The target is a NifU C-terminal domain-containing protein from Campylobacterota, associated with iron-sulfur cluster assembly. The sequence shown may be just one domain of it.

Target sequence: MSIPFTDEELKEPIQQIIKNKISPMLAKDGGAIKLLDIIDAKVYIQLQGACIGCASSSTTLEFIVKKEIQTFIHPDIKIINVPIGMENNLKSLDG

The starting binder was a helical miniprotein of 67 residues: SEDEFERLYQKLLRQFEKVTKGLSEEDRELFELLASIFIRRLFKKGASEEEIERKMREYIEALRKRA

Computed backbone of the complex, before any changes:
Amino acid sequence: MSIPFTDEELKEPIQQIIKNKISPMLAKDGGAIKLLDIIDAKVYIQLQGACIGCASSSTTLEFIVKKEIQTFIHPDIKIINVPIGMENNLKSLDG
Amino acid sequence: SEDEFERLYQKLLRQFEKVTKGLSEEDRELFELLASIFIRRLFKKGASEEEIERKMREYIEALRKRA
């Protein structure tokens, strides 16, 4: 089954997952996450925080974020981490 | 009609109550939000009650296989 939600419909559920499940996990290491946009079922997030490099690699954090969102919404949803400074270049990150 | 949607929505929520059993209040609210979006979209497209139930069950099964 393809993803049965539009990009607009996904915003509130993903914000809730971030608020209730992902942000608490990242806060343990001084990290944070921001939802930037959802385009064509691709979820653009940005990992932030003063201590991200102190506790976990960005790859491990991206996997955790991906797993949480896929568990509640759909296994085929894609997660794209946007480096700081690339907020106006989301399409370039899609490849 | 809106009355038909509300009746269907409540029926389906009761059918999937076992899926939400044991979830935190926050996770249950998330599931109910997603379910309302899913059911309303299919209802507006004219899907029958049987088709909506079947597609909702398929969606839940897809989530369980990934969990």
């Amino acid at each position: 089954m393809s993803i049965p939600f539009t990009d607009e419909e996904l915003k509130e559920p993903i914000q809730q997952i971030i608020k209730n499940k992902i942000s608490p996990m990242l806060a343990k290491d001084g990290g944070a996450i921001k939802l930037l946009d959802i385009i064509d079922a691709k979820v653009y997030i940005q990992l932030q925080g003063a201590c991200i490099g102190c506790a976990s690699s960005s790859t491990t954090l991206e996997f955790i974020v991906k797993k949480e969102i896929q568990t509640f919404i759909h296994p085929d949803i894609k997660i794209i981490n946007v480096p700081i400074g690339m907020e106006n270049n989301l399409k370039s990150l899609d490849g | 009609s809106e009355d038909e949607f509300e009746r269907l929505y409540q029926k389906l929520l009761r059918q999937f109550e076992k899926v939400t059993k044991g979830l935190s209040e926050e996770d249950r609210e998330l599931f109910e939000l997603l379910a309302s979006i899913f059911i309303r979209r299919l209802f507006k497209k004219g899907a029958s009650e049987e088709e909506i139930e079947r597609k909702m069950r398929e969606y839940i099964e897809a989530l369980r296989k990934r969990a």

The site centred on a hydrophobic patch formed by target F5, P13, I17, F72 and I73, bordered by charged residues including E9, E12 and K21. The binder's second helix laid L30, L33, L34, I37 and F38 across it, with salt bridges from D27 to target K21 and from R41 to target E9. Its third helix contributed Y59, L63 and R66.

Every structure and binding outcome here was computed rather than measured. Each round made replacements in the running best, initially the starting binder, and was compared with it.

## Round 1

As I read the prediction, L34F+K55A was a large loss for binding, and no reliable pose emerged. Binder L34 had nestled against target F5, P13 and I73, whereas K55, in the third helix, had no lasting contact. A rigid phenyl ring may have overfilled the leucine's space, though the alanine cannot be cleared.

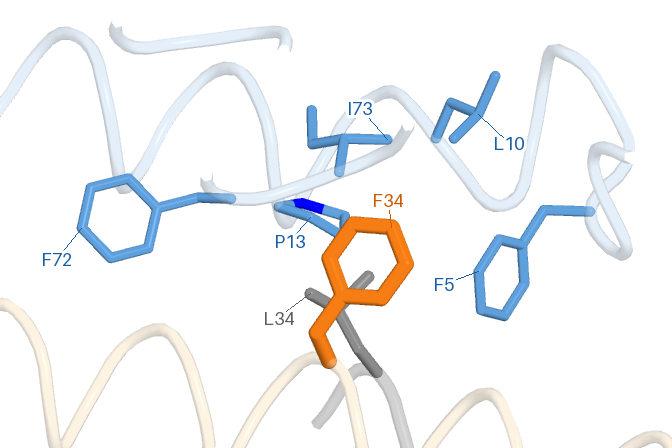
L34F near target F5, P13 and I73, with the old side chain gray, the new one orange and target residues blue. In every panel, a dashed line is a polar contact in that particular model; only those that persist from model to model count as bonds in the text.

## Round 2

With L30P+Y59H, predicted target engagement fell, and the placement became uncertain. Binder L30 had covered target P13, I17 and F72, while Y59 lay against target M1, F5 and I73 and hydrogen-bonded to the I73 backbone. Proline disrupts helices, and histidine is shorter and more polar than tyrosine, so either could have been responsible.

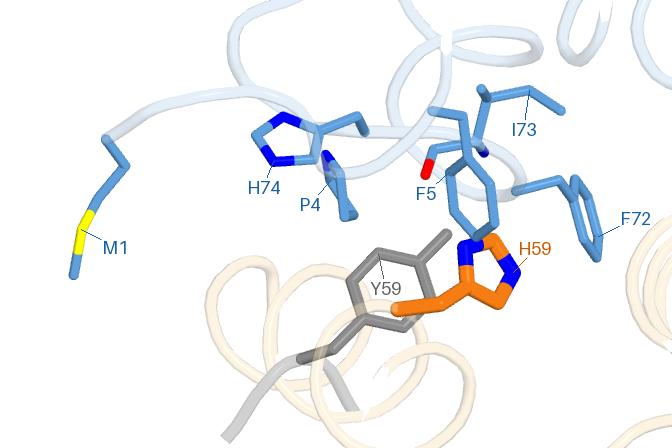
Y59H near target M1, F5 and I73.

## Round 3

The F38L+Y59I change hurt predicted binding and left no dependable pose. Binder F38 had rested on target P4 and F5, so both aromatic rings beside F5 disappeared together. The smaller aliphatic side chains probably covered less surface, and isoleucine could not supply the tyrosine's hydrogen bond.

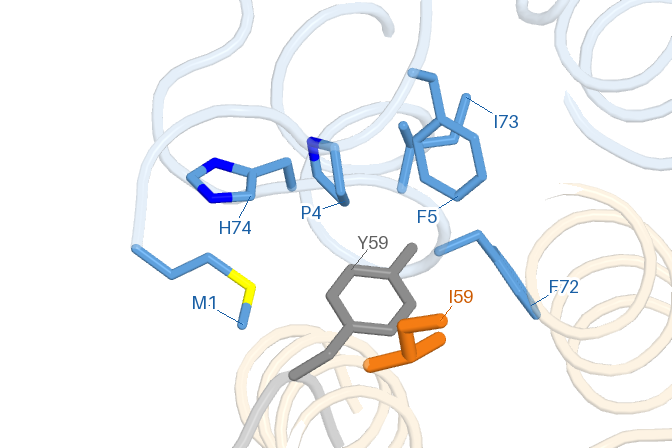
Y59I, laid onto the earlier pose, near target F5 and I73.

## Round 4

To my eye, L33V+Y59L was a non-event for predicted binding, although the binder shifted. Its position 33 moved from target E12 and P13 to Q16, and L59 only grazed target F72. Binder F38 reached target P13 and I37 reached E12, while other contacts lapsed. The repacking may have offset the missing tyrosine.

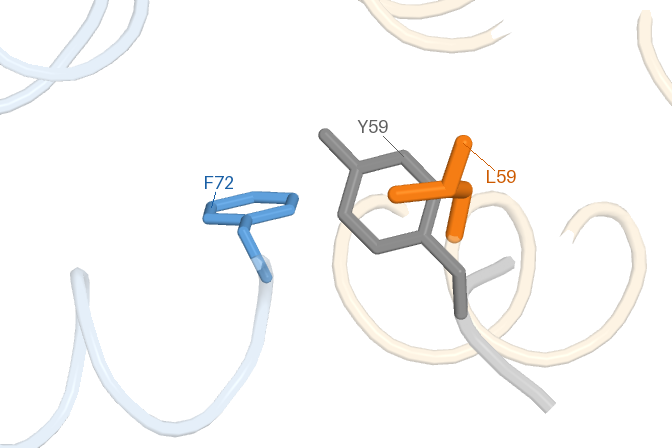
Y59L beside target F72, with the old binder laid onto the new pose.

## Round 5

Modelled engagement after I37A+L63F was comparable to the running best. Binder I37 had touched target F5, E9 and P13, but alanine kept only E9. At binder position 63, phenylalanine kept target F72 and lost I73. The contacts do not explain why this thinner packing cost so little.

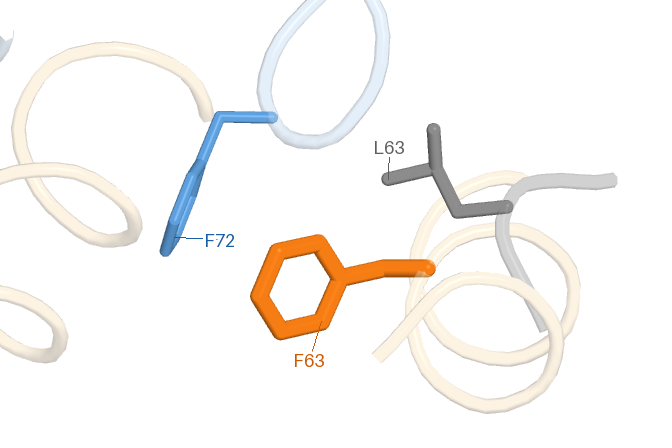
L63F beside target F72, with the old binder laid onto the new pose.

## Round 6

The F16M+I37L change was neutral for predicted binding. Binder position 16, in the first helix, had no persistent target contact either way. Leucine, an isomer of isoleucine, preserved the packing on target F5, E9 and P13, suggesting that branching mattered little there.

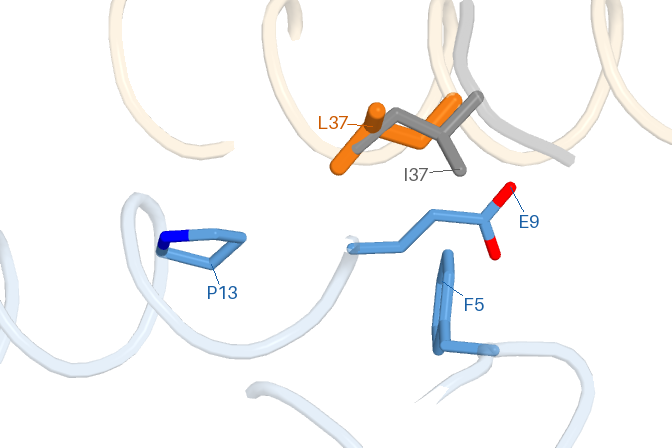
I37L near target F5, E9 and P13.

## Round 7

I read L30V+L34I as making no real difference to predicted binding. Binder V30 traded target P13 for Q16 while retaining I17 and F72. Binder I34 kept the leucine's partners and added target F72, which binder L63 released. These modest aliphatic swaps seemed simply to redistribute the packing.

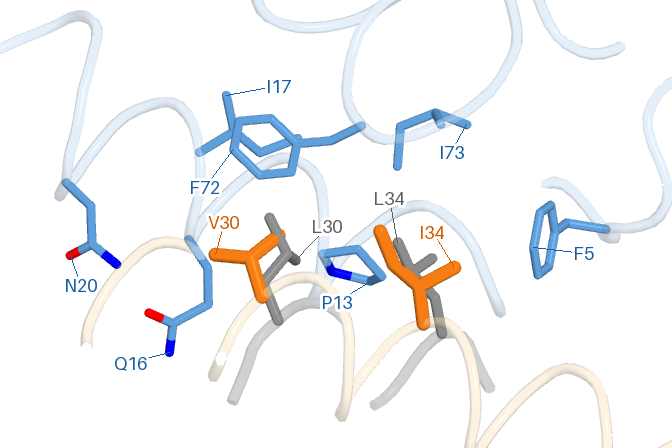
L30V+L34I near target F5, P13, Q16, I17, F72 and I73.

## Round 8

Under L33A+F38M, computed engagement stayed about level. Binder A33 no longer reached target E12 or P13, and M38 held target P4 but not F5. New packing of binder R41 on target E9 and binder A62 on target H74 may have compensated.

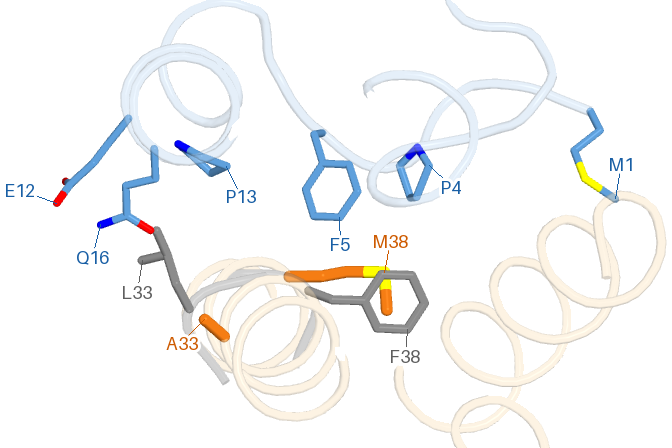
L33A+F38M near target P4, F5, E12 and P13.

## Round 9

The E26N+F38V change neither helped nor hurt predicted binding. Binder N26, shorter and uncharged, still leaned on target N20, and V38 retained target F5 while losing P4. Like the preceding round, this suggested that the starting pose did not require a ring at position 38.

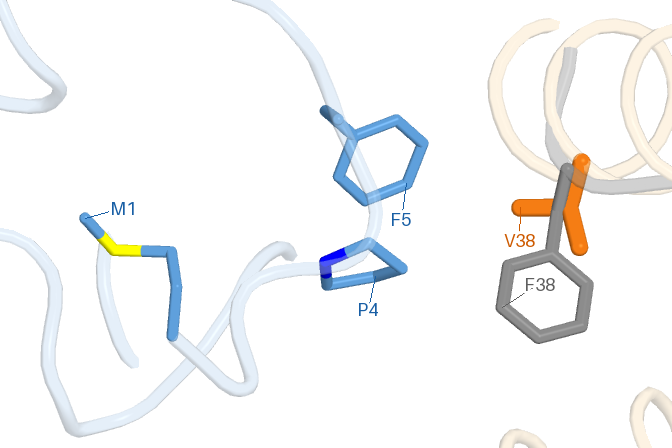
F38V near target P4 and F5.

## Round 10

The way I see it, R66Q+A67Q was a gain for predicted binding, and it became the running best. At the end of the binder's third helix, Q66 kept the arginine's packing on target P75 and added a hydrogen bond to the backbone of target Q70. Terminal Q67 made no lasting contact, and binder L63 slipped off target F72. The new bond is a plausible cause, but the replacements were not separated.

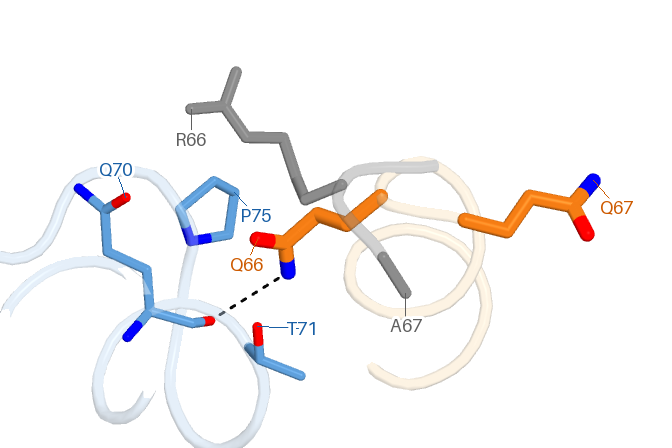
R66Q+A67Q near target Q70, T71 and P75.

## Round 11

Predicted engagement with L33K+Q66F matched the running best. Binder K33 exchanged hydrophobic packing for a salt bridge to target E12 and a hydrogen bond to target Q16. Binder F66 spread over target Q70, T71 and P75 but gave up the backbone bond, and binder I37 lost target P13. Gains and losses may have cancelled.

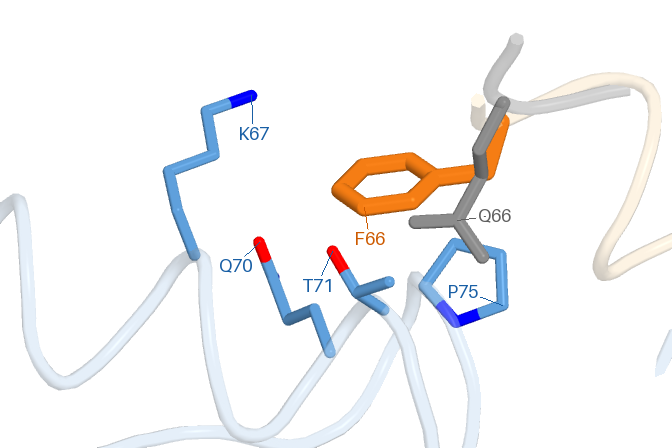
Q66F near target Q70, T71 and P75.

## Round 12

The D27N+I37L change left predicted binding much as it was. Binder N27 turned the salt bridge with target K21 into a hydrogen bond and stayed against target F72, while L37 again preserved its partners. A short, neutral polar group apparently sufficed beside the lysine.

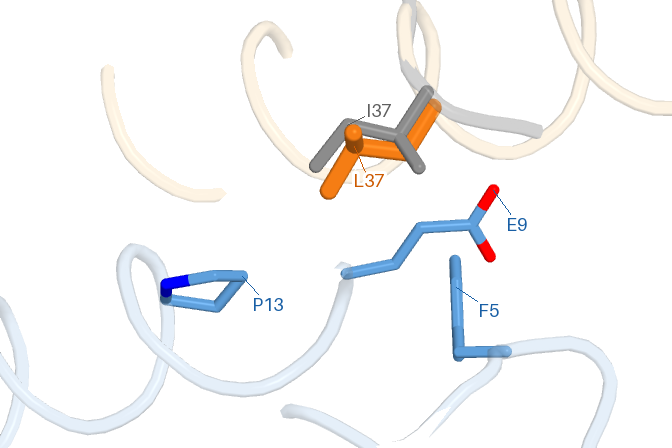
I37L against target F5, E9 and P13.

## Round 13

On my reading, K55R+Q66Y improved predicted binding, and it became the running best. Binder Y66 covered target Q70, T71 and P75, as phenylalanine had, and also hydrogen-bonded to Q70. Binder Q67 gained a bond to the target T71 backbone, while R55 merely brushed target M1. Tyrosine's combination of ring and hydroxyl probably suited this partly polar edge, although the arginine may have contributed.

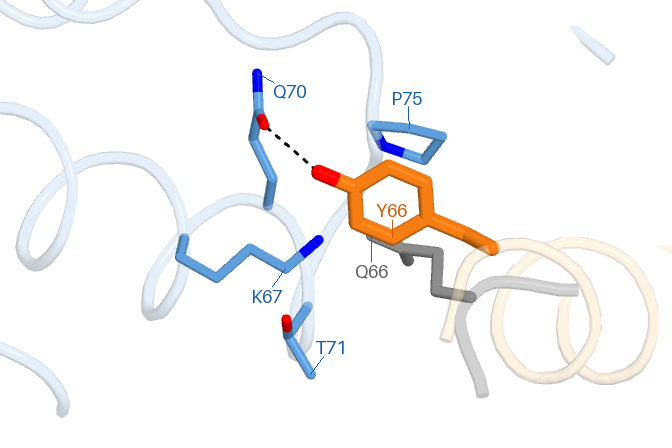
Q66Y near target Q70, T71 and P75.

## Round 14

With R41Y+Y59L, modelled engagement dropped sharply, and no trustworthy pose remained. Binder R41 had paired with target E9 and hydrogen-bonded to the target P4 backbone. Tyrosine removed that charge just as leucine removed the ring and hydroxyl of binder Y59. Since Y59L had been tolerated in round 4, I suspect the arginine's loss or the combination, though the surrounding sequence also differed.

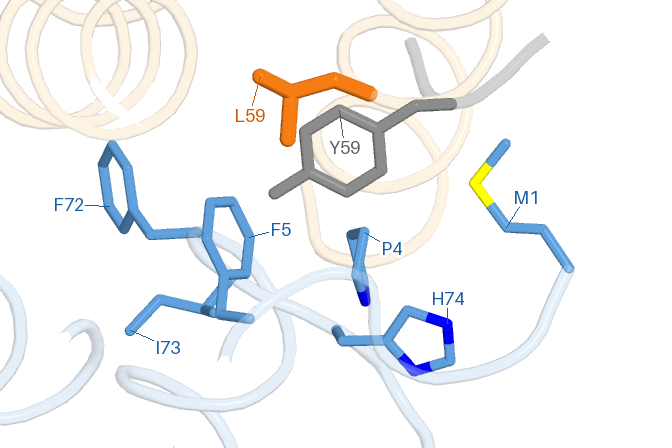
Y59L, laid onto the earlier pose, near target P4, F5 and I73.

## Round 15

The D27Y+L63K change badly hurt predicted binding. Binder Y27 stayed on target F72 but lost the salt bridge to K21. Binder K63, replacing a leucine that only skimmed the target, hydrogen-bonded to the F72 backbone, while binder E26, Y59 and Q67 each lost a contact. Losing the lysine pairing, or putting a charge beside the hydrophobic patch, may have outweighed the new bond.

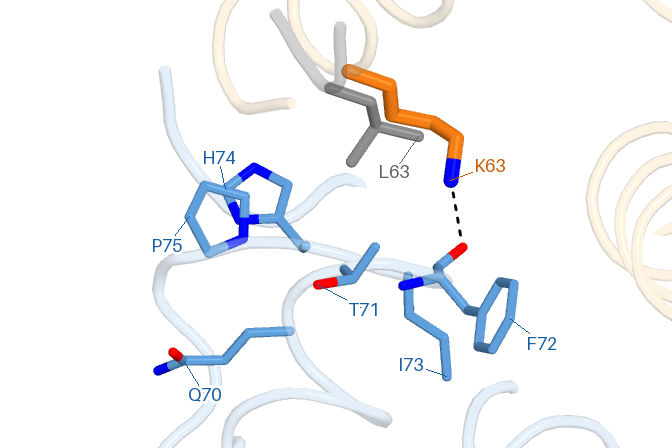
L63K near target F72, I73 and H74.

## Round 16

I take D27Y+Y59S as a heavy loss for predicted binding, with no credible pose. Tyrosine again displaced the binder's partner for target K21. Serine retained a hydroxyl at binder position 59, but was probably too short to reach the target I73 backbone or cover F5.

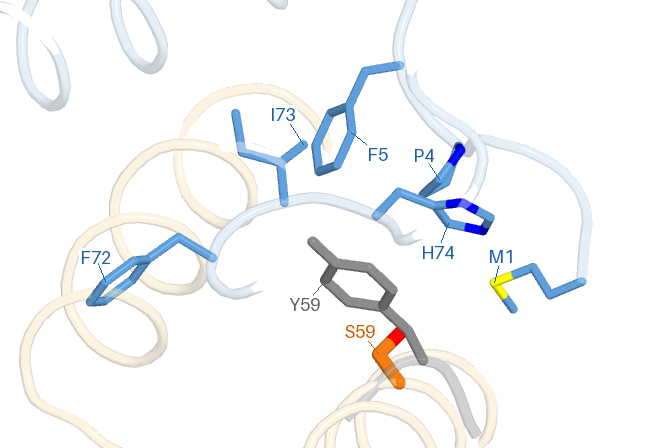
Y59S, laid onto the earlier pose, near target F5 and I73.

## Round 17

Computed engagement after D27E+Y59F was far below the running best, and the pose was unresolved. Both replacements were conservative: glutamate kept the charge facing target K21 but lengthened the side chain, and phenylalanine lacked only the hydroxyl. Losing the bond to the target I73 backbone may have mattered, as may the altered salt-bridge geometry.

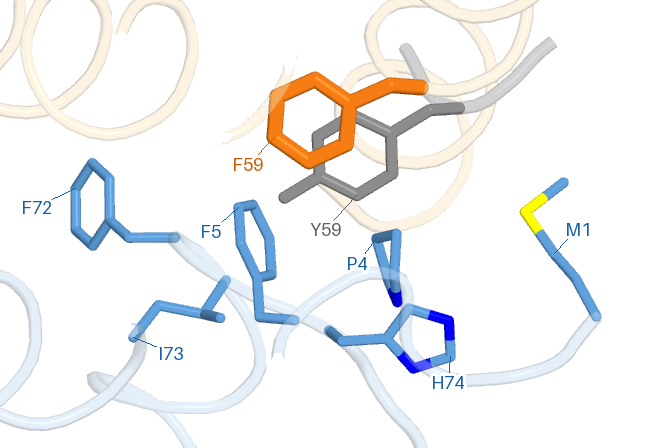
Y59F near target P4, F5 and I73.

## Round 18

The D27Y+Y59F change greatly weakened predicted binding, again without a convincing pose. It removed both the binder's charge beside target K21 and its hydroxyl beside target I73. Every D27Y variant fared poorly, but only the one retaining Y59 kept a pose, hinting that this tyrosine helped locate the binder.

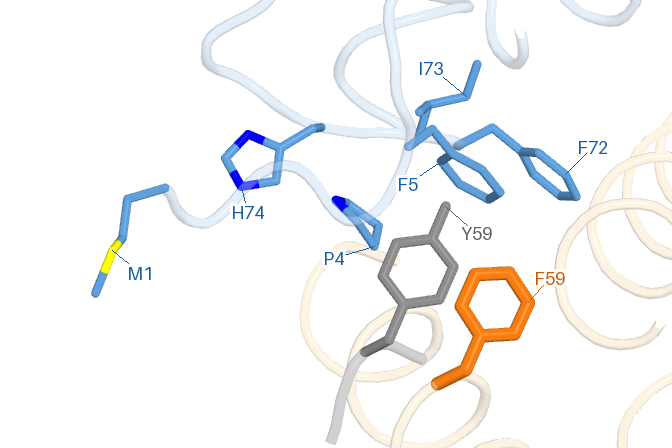
Y59F beside target F5, F72 and I73.

## Round 19

As I see it, L34V+L42Q was a large gain for predicted binding, and it became the running best. The binder shifted, with V34 meeting target I17 in place of F5, P13 and I73. Binder Q42, replacing a leucine with no steady contact, lightly touched target F5 and E9. Binder F31 gained target F72, L30 moved from target P13 to K21, and F38 settled among target F5, L10, P13 and I73. The smaller valine may have allowed this reseating, but its effect cannot be separated from the glutamine's.

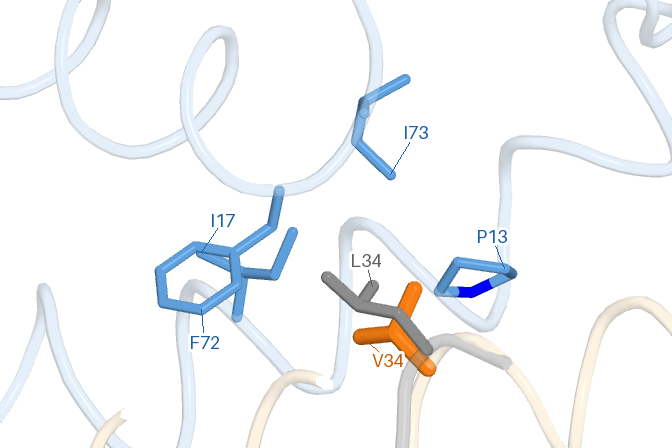
L34V near target P13, I17, F72 and I73, with the old binder laid onto the new pose.

## The final design

The design from round 19 was the overall best, with a confidently modelled interface and far better predicted binding than the start. It carried L34V+L42Q+K55R+R66Y+A67Q.

Final sequence: SEDEFERLYQKLLRQFEKVTKGLSEEDRELFELVASIFIRRQFKKGASEEEIERRMREYIEALRKYQ

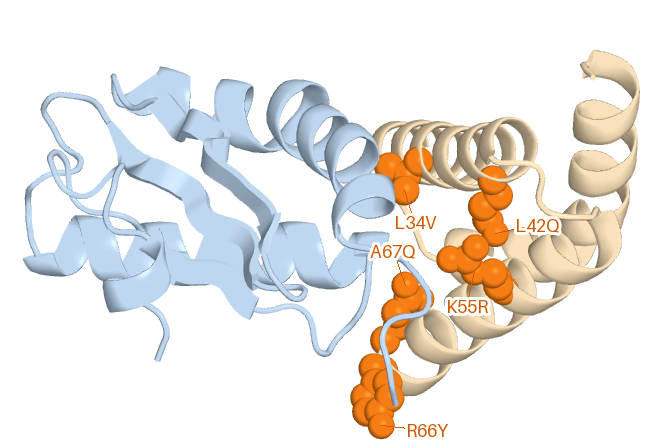
The final complex, with the target pale blue, the binder pale orange and side chains that differ from the start as orange spheres.

## What this target wants

The predictions favored hydrophobic coverage of target F5, P13, I17, F72 and I73, supplied in the final pose by binder L30, F31, V34, I37, F38, Y59 and L63. Position 34 did best with a small aliphatic side chain, paired with glutamine at 42. Binder positions 33, 37 and 38 tolerated smaller residues in the starting pose, but that was not tested after the final shift, when F38 became more central.

Around the patch, they favored a short polar residue at binder position 27, aspartate or asparagine, facing target K21. Positive charges complemented the acidic edge, with binder R41 finally pairing with target E8, and R55 with target E9 while also bonding to the P4 backbone. Tyrosine was the safest choice at binder position 59, where it ended up packing on target F5 and I73 and bonding to the F72 backbone. It was also favored at 66, against target P75.

The predictions argued against a bulky ring at binder position 27 or 34, proline at 30, lysine at 63, losing the arginine at 41, and most replacements of Y59. Each warning came from paired replacements, so none convicts a single residue.